A leucine on one of the target's helices sat at the middle of this binding site, with an arginine and an aspartate nearby. The target was a tyrosine-type recombinase/integrase from Streptomyces, and its partner a 77-residue minibinder. All structures and effects on binding were computed rather than measured, reflecting how a prediction judged each interface.

Target sequence: MDTAHLGMSEEDVAVLLADNSQPLGQRTLWRLLYESDVRIDELLALDVPDVRLVERVLAVSESKDGPCEVDISEAAANDLALIIAGRSAGPVFTLPDGTRLSRERAHAAFRKATGKSLHAMRYNGRLALAHMVPPAA

Starting binder: MERIRELVRRLRAARTREEREALVREIVAEYENSSPEEQAKFAGLVDLIPLLRAVDVGDEILLRAVLNEIERQLDAQ

Computed backbone of the complex, before any changes:
Amino acid sequence: MDTAHLGMSEEDVAVLLADNSQPLGQRTLWRLLYESDVRIDELLALDVPDVRLVERVLAVSESKDGPCEVDISEAAANDLALIIAGRSAGPVFTLPDGTRLSRERAHAAFRKATGKSLHAMRYNGRLALAHMVPPAA
Amino acid sequence: MERIRELVRRLRAARTREEREALVREIVAEYENSSPEEQAKFAGLVDLIPLLRAVDVGDEILLRAVLNEIERQLDAQ
């Protein structure tokens, strides 16, 4: 079974991202994976200065091809403002103790919420409609 | 929690730092003085109220984001 049947429909994604019972930090990570081409490791590596809220831009410095800027939606920027909460430094996505959210924990949170692999967010809907190439893990 | 919705509306319209700070205090007080049953019904506000209390009201982006989220939580009920 390939990942195509493990994905979420556009409607399922919209319901998930609107689900107020899910932690905001996780929903924000899921939104960014769905809306952009940024990889999960790149998102998890973001520090507060990498997020330019006024411009709605992420400065992705650990990309394989070097630094790049990624536009984000107004909704993503609003959620990031809440997560950053006026901080000037440190990881954007954190555990409750303020340490950086790990890839393993991000996957676990998504599986707990949906029963699915986090890859489903990156390749479902937007990328599946654009082309047929499955993602590498 | 209808009172909090009205206070949020007033806070969005407020033009001075003093006005904003007073409304923030009113919102926090309204939540903290509400019954345990009402607080449980609006459990999503638990994390937002401390953030609102700590916000610099001159940080327009953060303030707006907090108020938007408070309203979303109130509307979800």

That leucine, target Leu82, was covered by Ala65, Val66 and Glu69 from the binder's fifth helix. Each step made replacements in the running best, initially this starting binder.

## Step 1: L62W and Q73T

L62W with Q73T: a worse binder, by prediction. Binder Leu62 had rested against target Ala85, and Gln73 against target Asn20, but the variant could not be placed reliably. Tryptophan may have been too bulky, though neither replacement was tested alone.

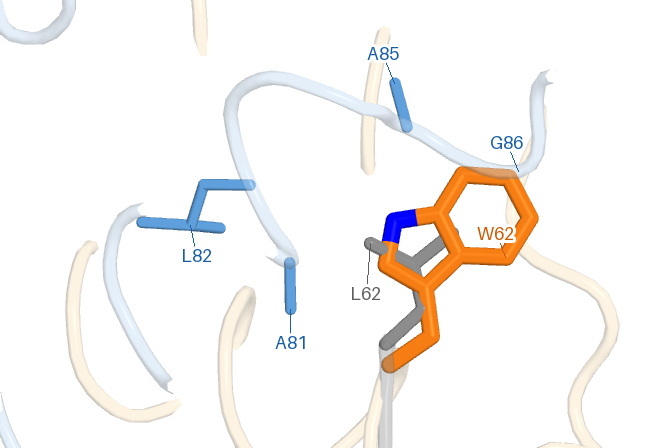
L62W laid onto the earlier pose, with the old side chain gray, the new one orange and target Ala81, Leu82, Ala85 and Gly86 blue. Only one of the repeated predictions is pictured each time, with dashes for its possible hydrogen bonds; the discussion ignores those that don't recur across predictions.

## Step 2: V66I

When V66I entered the running best, predicted binding improved greatly. Both side chains touched target Leu82, so isoleucine's extra carbon plausibly filled out an existing hydrophobic contact. The replacement was carried forward.

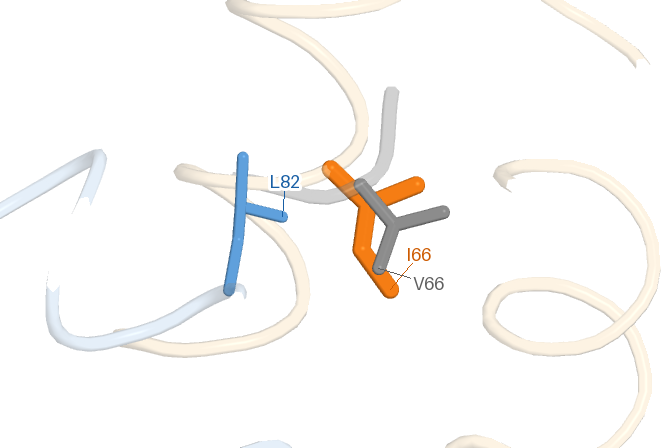
V66I beside target Leu82.

## Step 3: I66M and E69D

Modelling I66M with E69D suggested far poorer binding. Both original residues had touched target Leu82, and no dependable arrangement remained. Flexible methionine and shorter aspartate may have covered that leucine less well.

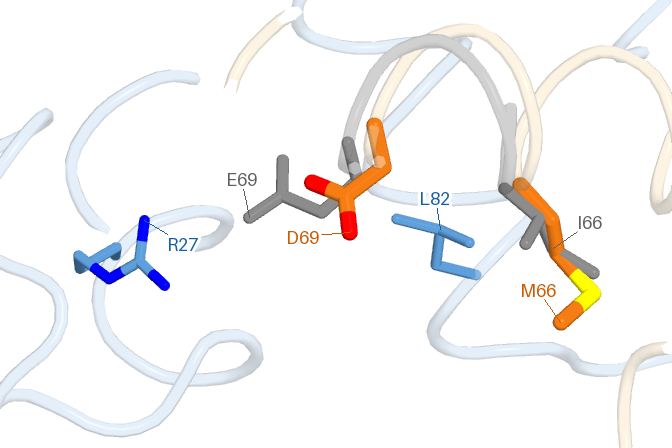
E69D and I66M near target Arg27 and Leu82.

## Step 4: E30D and I49D

With E30D and I49D in place, the binder was predicted to fall far below the running best. Neither position had touched the target consistently, so contacts did not explain why docking became uncertain. A charge replacing hydrophobic Ile49 might have disturbed the binder's own fold.

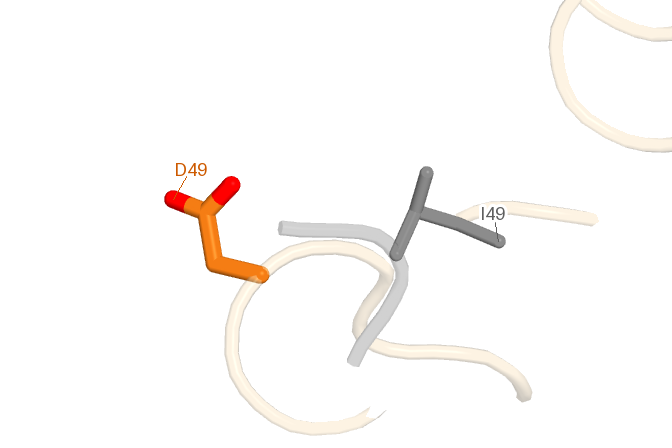
I49D laid onto the earlier pose, with no target residue close enough to draw.

## Step 5: E38D and A43G

E38D with A43G: probably a neutral change, as computed. Neither position made lasting target contact before or after, although binder Gln73 lost a hydrogen bond to target Asn20. The pair was not kept.

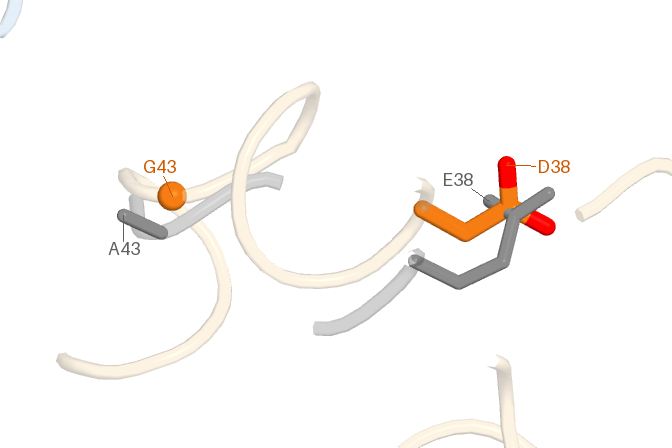
E38D and A43G, with no target residue close enough to draw.

## Step 6: A65L and R72E

When A65L and R72E were introduced, predicted binding declined steeply. Binder Ala65 had nestled against target Asn78 and Leu82, while Arg72 had hydrogen-bonded to target Asn20. The variant found no convincing placement, perhaps through crowding by leucine, loss of that bond, or both.

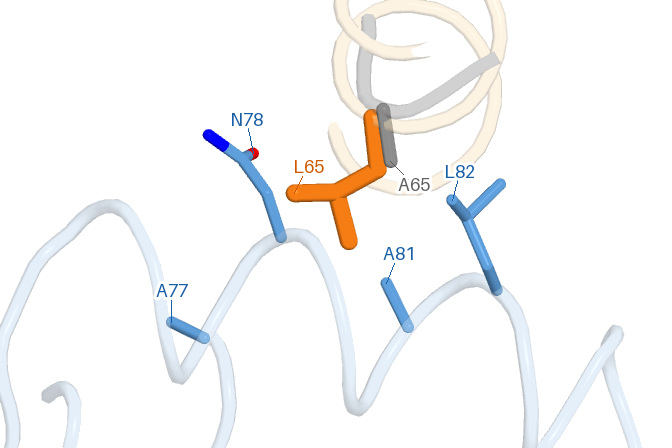
A65L laid onto the earlier pose, near target Asn78, Ala81 and Leu82.

## Step 7: A65E and I66K

Calculations on A65E with I66K suggested much weaker binding. Both original side chains had offered nonpolar surface to target Leu82, and without them the complex was poorly defined. Burying charges against a leucine likely cost them their hydration for little return.

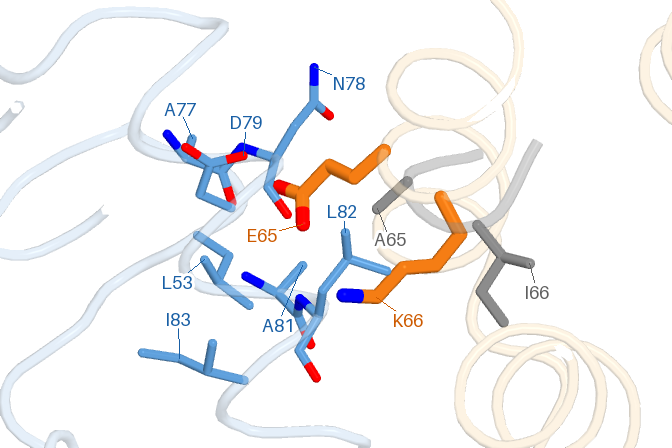
A65E and I66K laid onto the earlier pose, near target Asn78, Asp79 and Leu82.

## Step 8: Q73H and A76I

With Q73H and A76I, the modelled binder underperformed the running best. Binder His73 still touched target Asn20 but lacked glutamine's hydrogen bond, a possible cause of the decline. Binder position 76 made no persistent contact in either form.

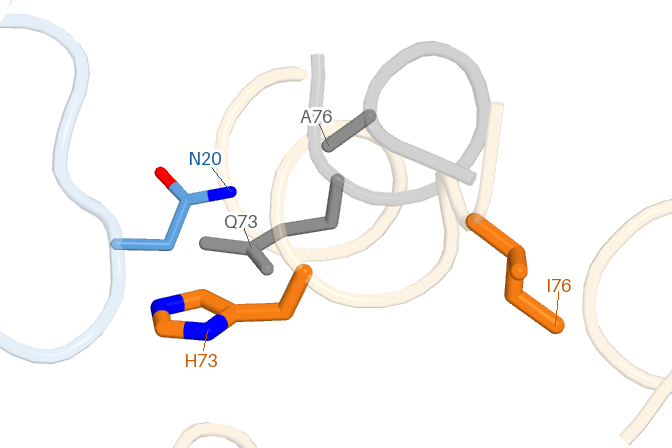
Q73H and A76I with target Asn20.

## Step 9: E69W

E69W: predicted to be a worse binder. Binder Glu69 had touched target Leu82 while lying near the similarly charged Asp79. Tryptophan removed that repulsion and reached target Leu24, Arg27 and Leu82, and binder Leu51 gained contact with target Ala85. However, binder Arg72 now approached target Arg31, so losing an acid among these positive charges may have outweighed the extra packing.

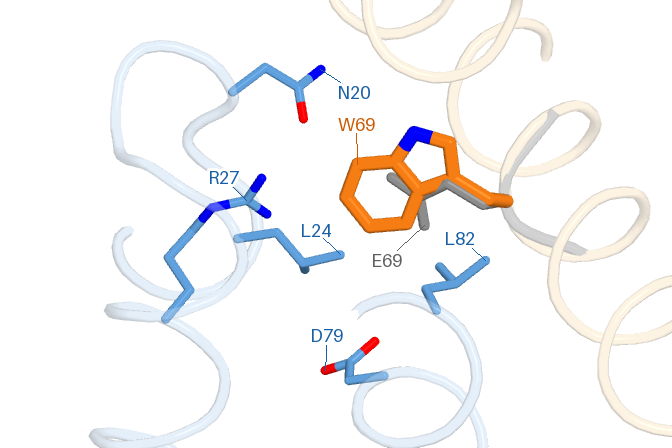
E69W among target Leu24, Arg27, Asp79 and Leu82.

## Step 10: L51K and E69D

When L51K and E69D went in, computed binding declined. Binder Leu51 had grazed target Leu82 and Ala85, whereas lysine brushed only Leu82. Binder Asp69 kept glutamate's neighbours, and Leu62 gained contact with target Leu82. These small shifts left the decline largely unexplained.

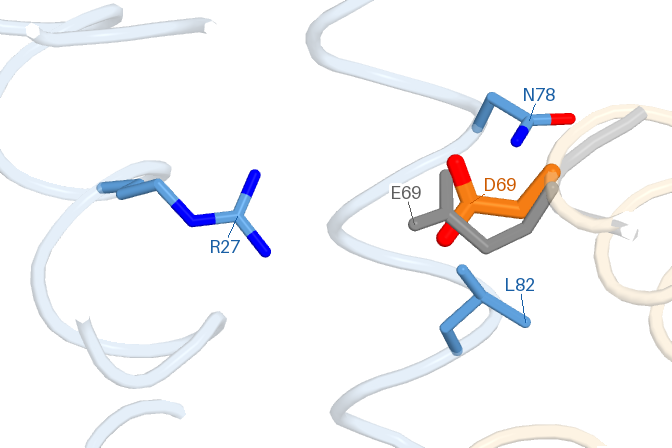
E69D near target Arg27, Asn78 and Leu82.

## Step 11: A65Y and E69L

Modelling A65Y with E69L pointed to far poorer binding. Both positions had lain against target Leu82, and the variant had no trustworthy docking. As in steps 6 and 7, a larger residue may not have fitted at binder position 65, although each attempt included a second replacement.

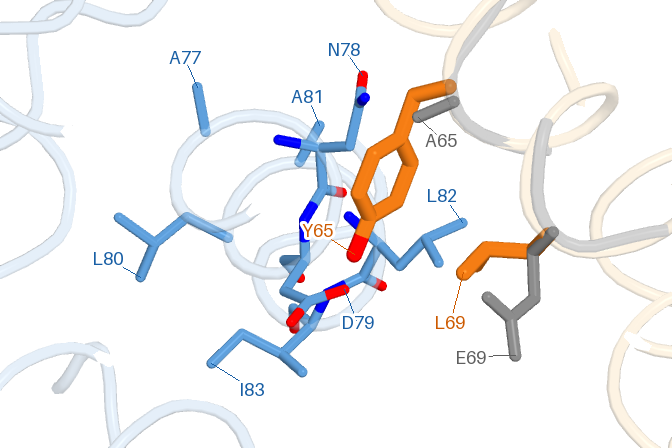
A65Y and E69L laid onto the earlier pose, near target Asn78, Asp79 and Leu82.

## Step 12: I61W and I66Y

Carrying I61W and I66Y, the binder was expected to trail the running best by a wide margin. Binder Ile61 had met target Leu53 and Val54, and Ile66 had met target Leu82. Two large aromatic side chains probably overfilled these spaces, which would account for the uncertain placement.

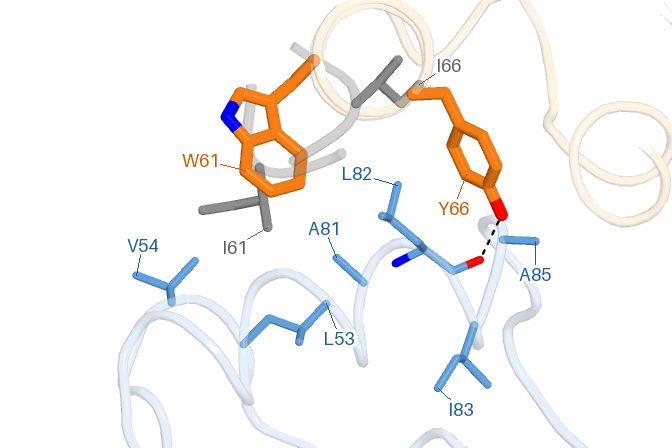
I66Y and I61W near target Leu53, Val54 and Leu82.

## Step 13: R72W and Q73N

R72W with Q73N: a far worse binder in the prediction. Binder Arg72 and Gln73 had both hydrogen-bonded to target Asn20, and no reliable complex emerged without them. Rigid tryptophan and shorter asparagine may have been unable to reproduce that geometry.

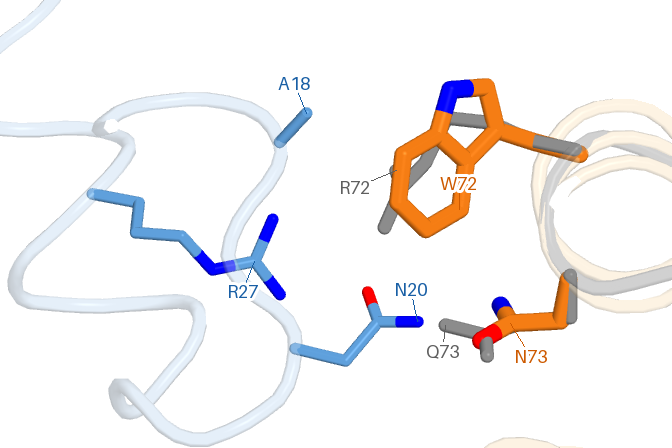
R72W and Q73N laid onto the earlier pose, near target Ala18, Asn20 and Arg27.

## Step 14: I61F

When I61F was introduced alone, predicted binding fell. Phenylalanine kept isoleucine's contacts with target Leu53 and Val54 and added Ala81. Touching more residues did not help, perhaps because this patch suited a branched chain better than a flat ring.

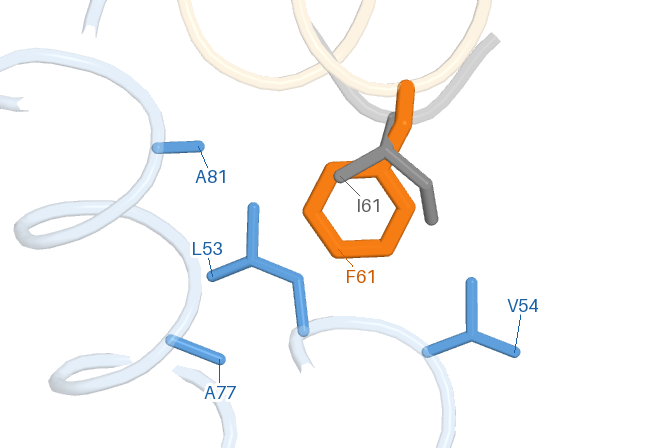
I61F beside target Leu53, Val54, Ala77 and Ala81.

## Step 15: R72G and Q73H

Calculations on R72G with Q73H indicated much poorer binding. The binder residues that had hydrogen-bonded to target Asn20 were again replaced, and docking again became doubtful. Glycine could also have loosened the helix.

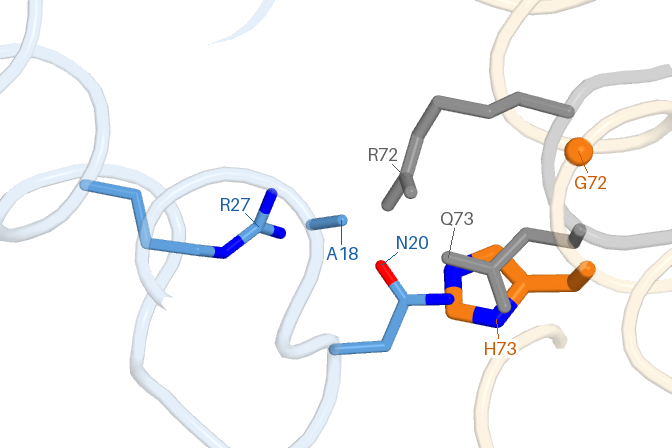
R72G and Q73H near target Ala18, Asn20 and Arg27.

## Step 16: R20K and D47E

With R20K and D47E in place, the binder was predicted to outperform the running best, and both were carried forward. Binder Asp47 had made no lasting contact, but Glu47, one carbon longer, touched target Leu24 and hydrogen-bonded to its backbone. Binder position 20 stayed out of steady contact, making D47E the likelier contributor, though it was not isolated.

Elsewhere, binder Leu48 met target Leu82 and binder Glu69 formed a salt bridge with target Arg27. Binder Gln73 traded its hydrogen bond to target Asn20 for simple contact.

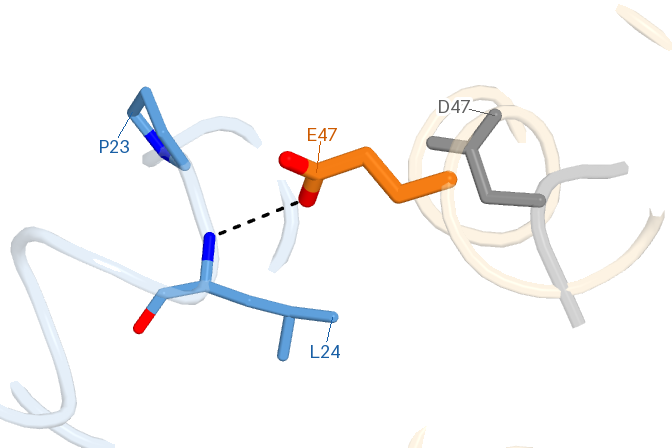
D47E beside target Pro23 and Leu24.

## Step 17: I66L and L67M

I66L with L67M: a better binder by prediction, and the new running best. Binder Leu66 still touched target Leu82, while position 67 had no regular target contact before or after. Binder Leu62 gained contact with Leu82 as binder Leu48 lost it. Packing may have settled more snugly, but neither replacement could be credited alone.

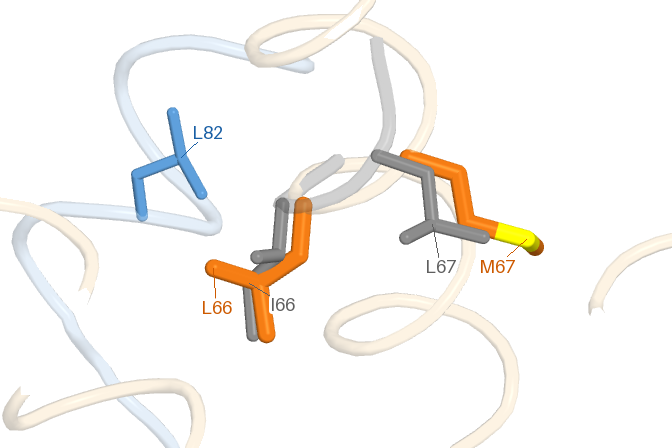
I66L and L67M with target Leu82.

## Step 18: E47Y

When E47Y entered the running best, computed binding dropped sharply. Binder Glu47 had touched target Pro23 and Leu24 and hydrogen-bonded to the latter's backbone; tyrosine kept only the packing against Leu24. Binder Glu69 also lost its salt bridge to target Arg27, and binder Arg72 and Gln73 let go of target Asn20, suggesting that the ring disturbed the wider interface.

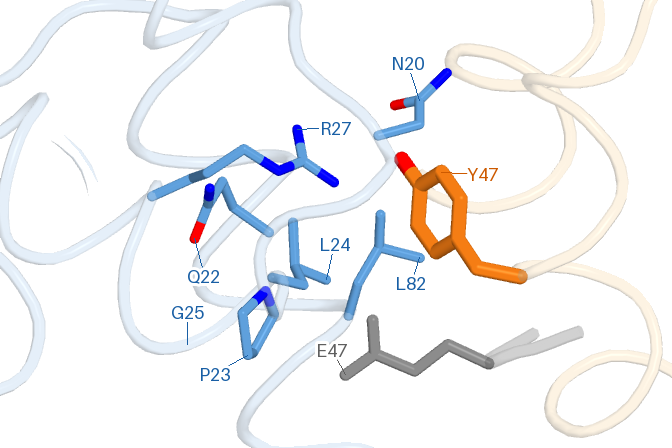
E47Y near target Asn20, Pro23, Leu24 and Arg27.

## Step 19: E69R

Modelling E69R suggested far weaker binding. Binder Glu69 had paired with target Arg27 and touched Leu82, whereas the variant could not be docked with any certainty. Repulsion from Arg27 plausibly outweighed any attraction to target Asp79.

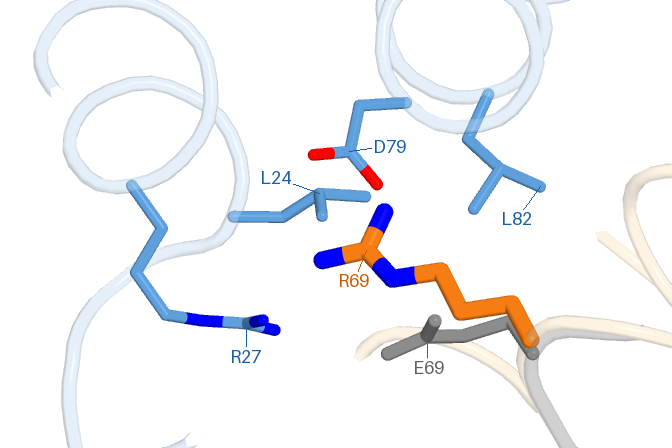
E69R laid onto the earlier pose, near target Leu24, Arg27, Asp79 and Leu82.

## What the predictions favored

The overall best design came from step 17. It differed from the start by R20K, D47E, V66L and L67M, and was predicted to bind far better, through a confidently modelled interface.

Final binder: MERIRELVRRLRAARTREEKEALVREIVAEYENSSPEEQAKFAGLVELIPLLRAVDVGDEILLRALMNEIERQLDAQ

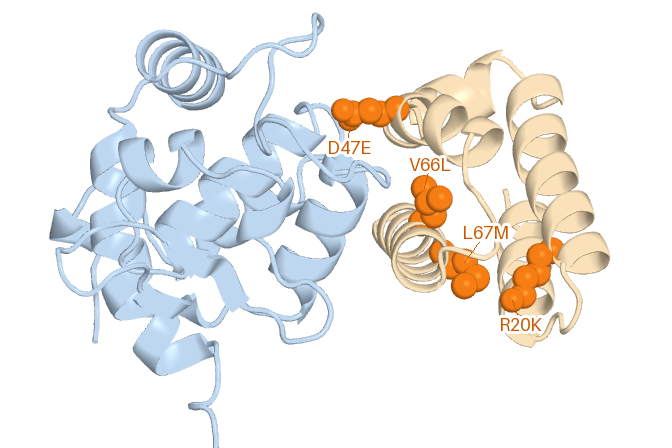
The final complex, with the target pale blue, the binder pale orange and side chains that differ from the start as orange spheres.

The predictions favored aliphatic side chains around target Leu82: binder leucines at 51 and 62, a small alanine at 65, and leucine or isoleucine rather than valine at 66. At binder position 61, isoleucine suited target Leu53 and Val54 better than an aromatic ring.

Around that centre, they favored polar side chains with enough reach: binder Glu47 for the backbone of target Leu24, Glu69 for target Arg27, and Arg72 and Gln73 for target Asn20. Binder Asn68 hydrogen-bonded to target Asn78 but was never varied.

They disfavored aromatic bulk at the interface positions tried, charges at binder positions 49, 51, 65 and 66, and replacing Glu69. Many of those changes came in pairs, so the firmest warnings were against E47Y, I61F, E69W and E69R, each tested alone.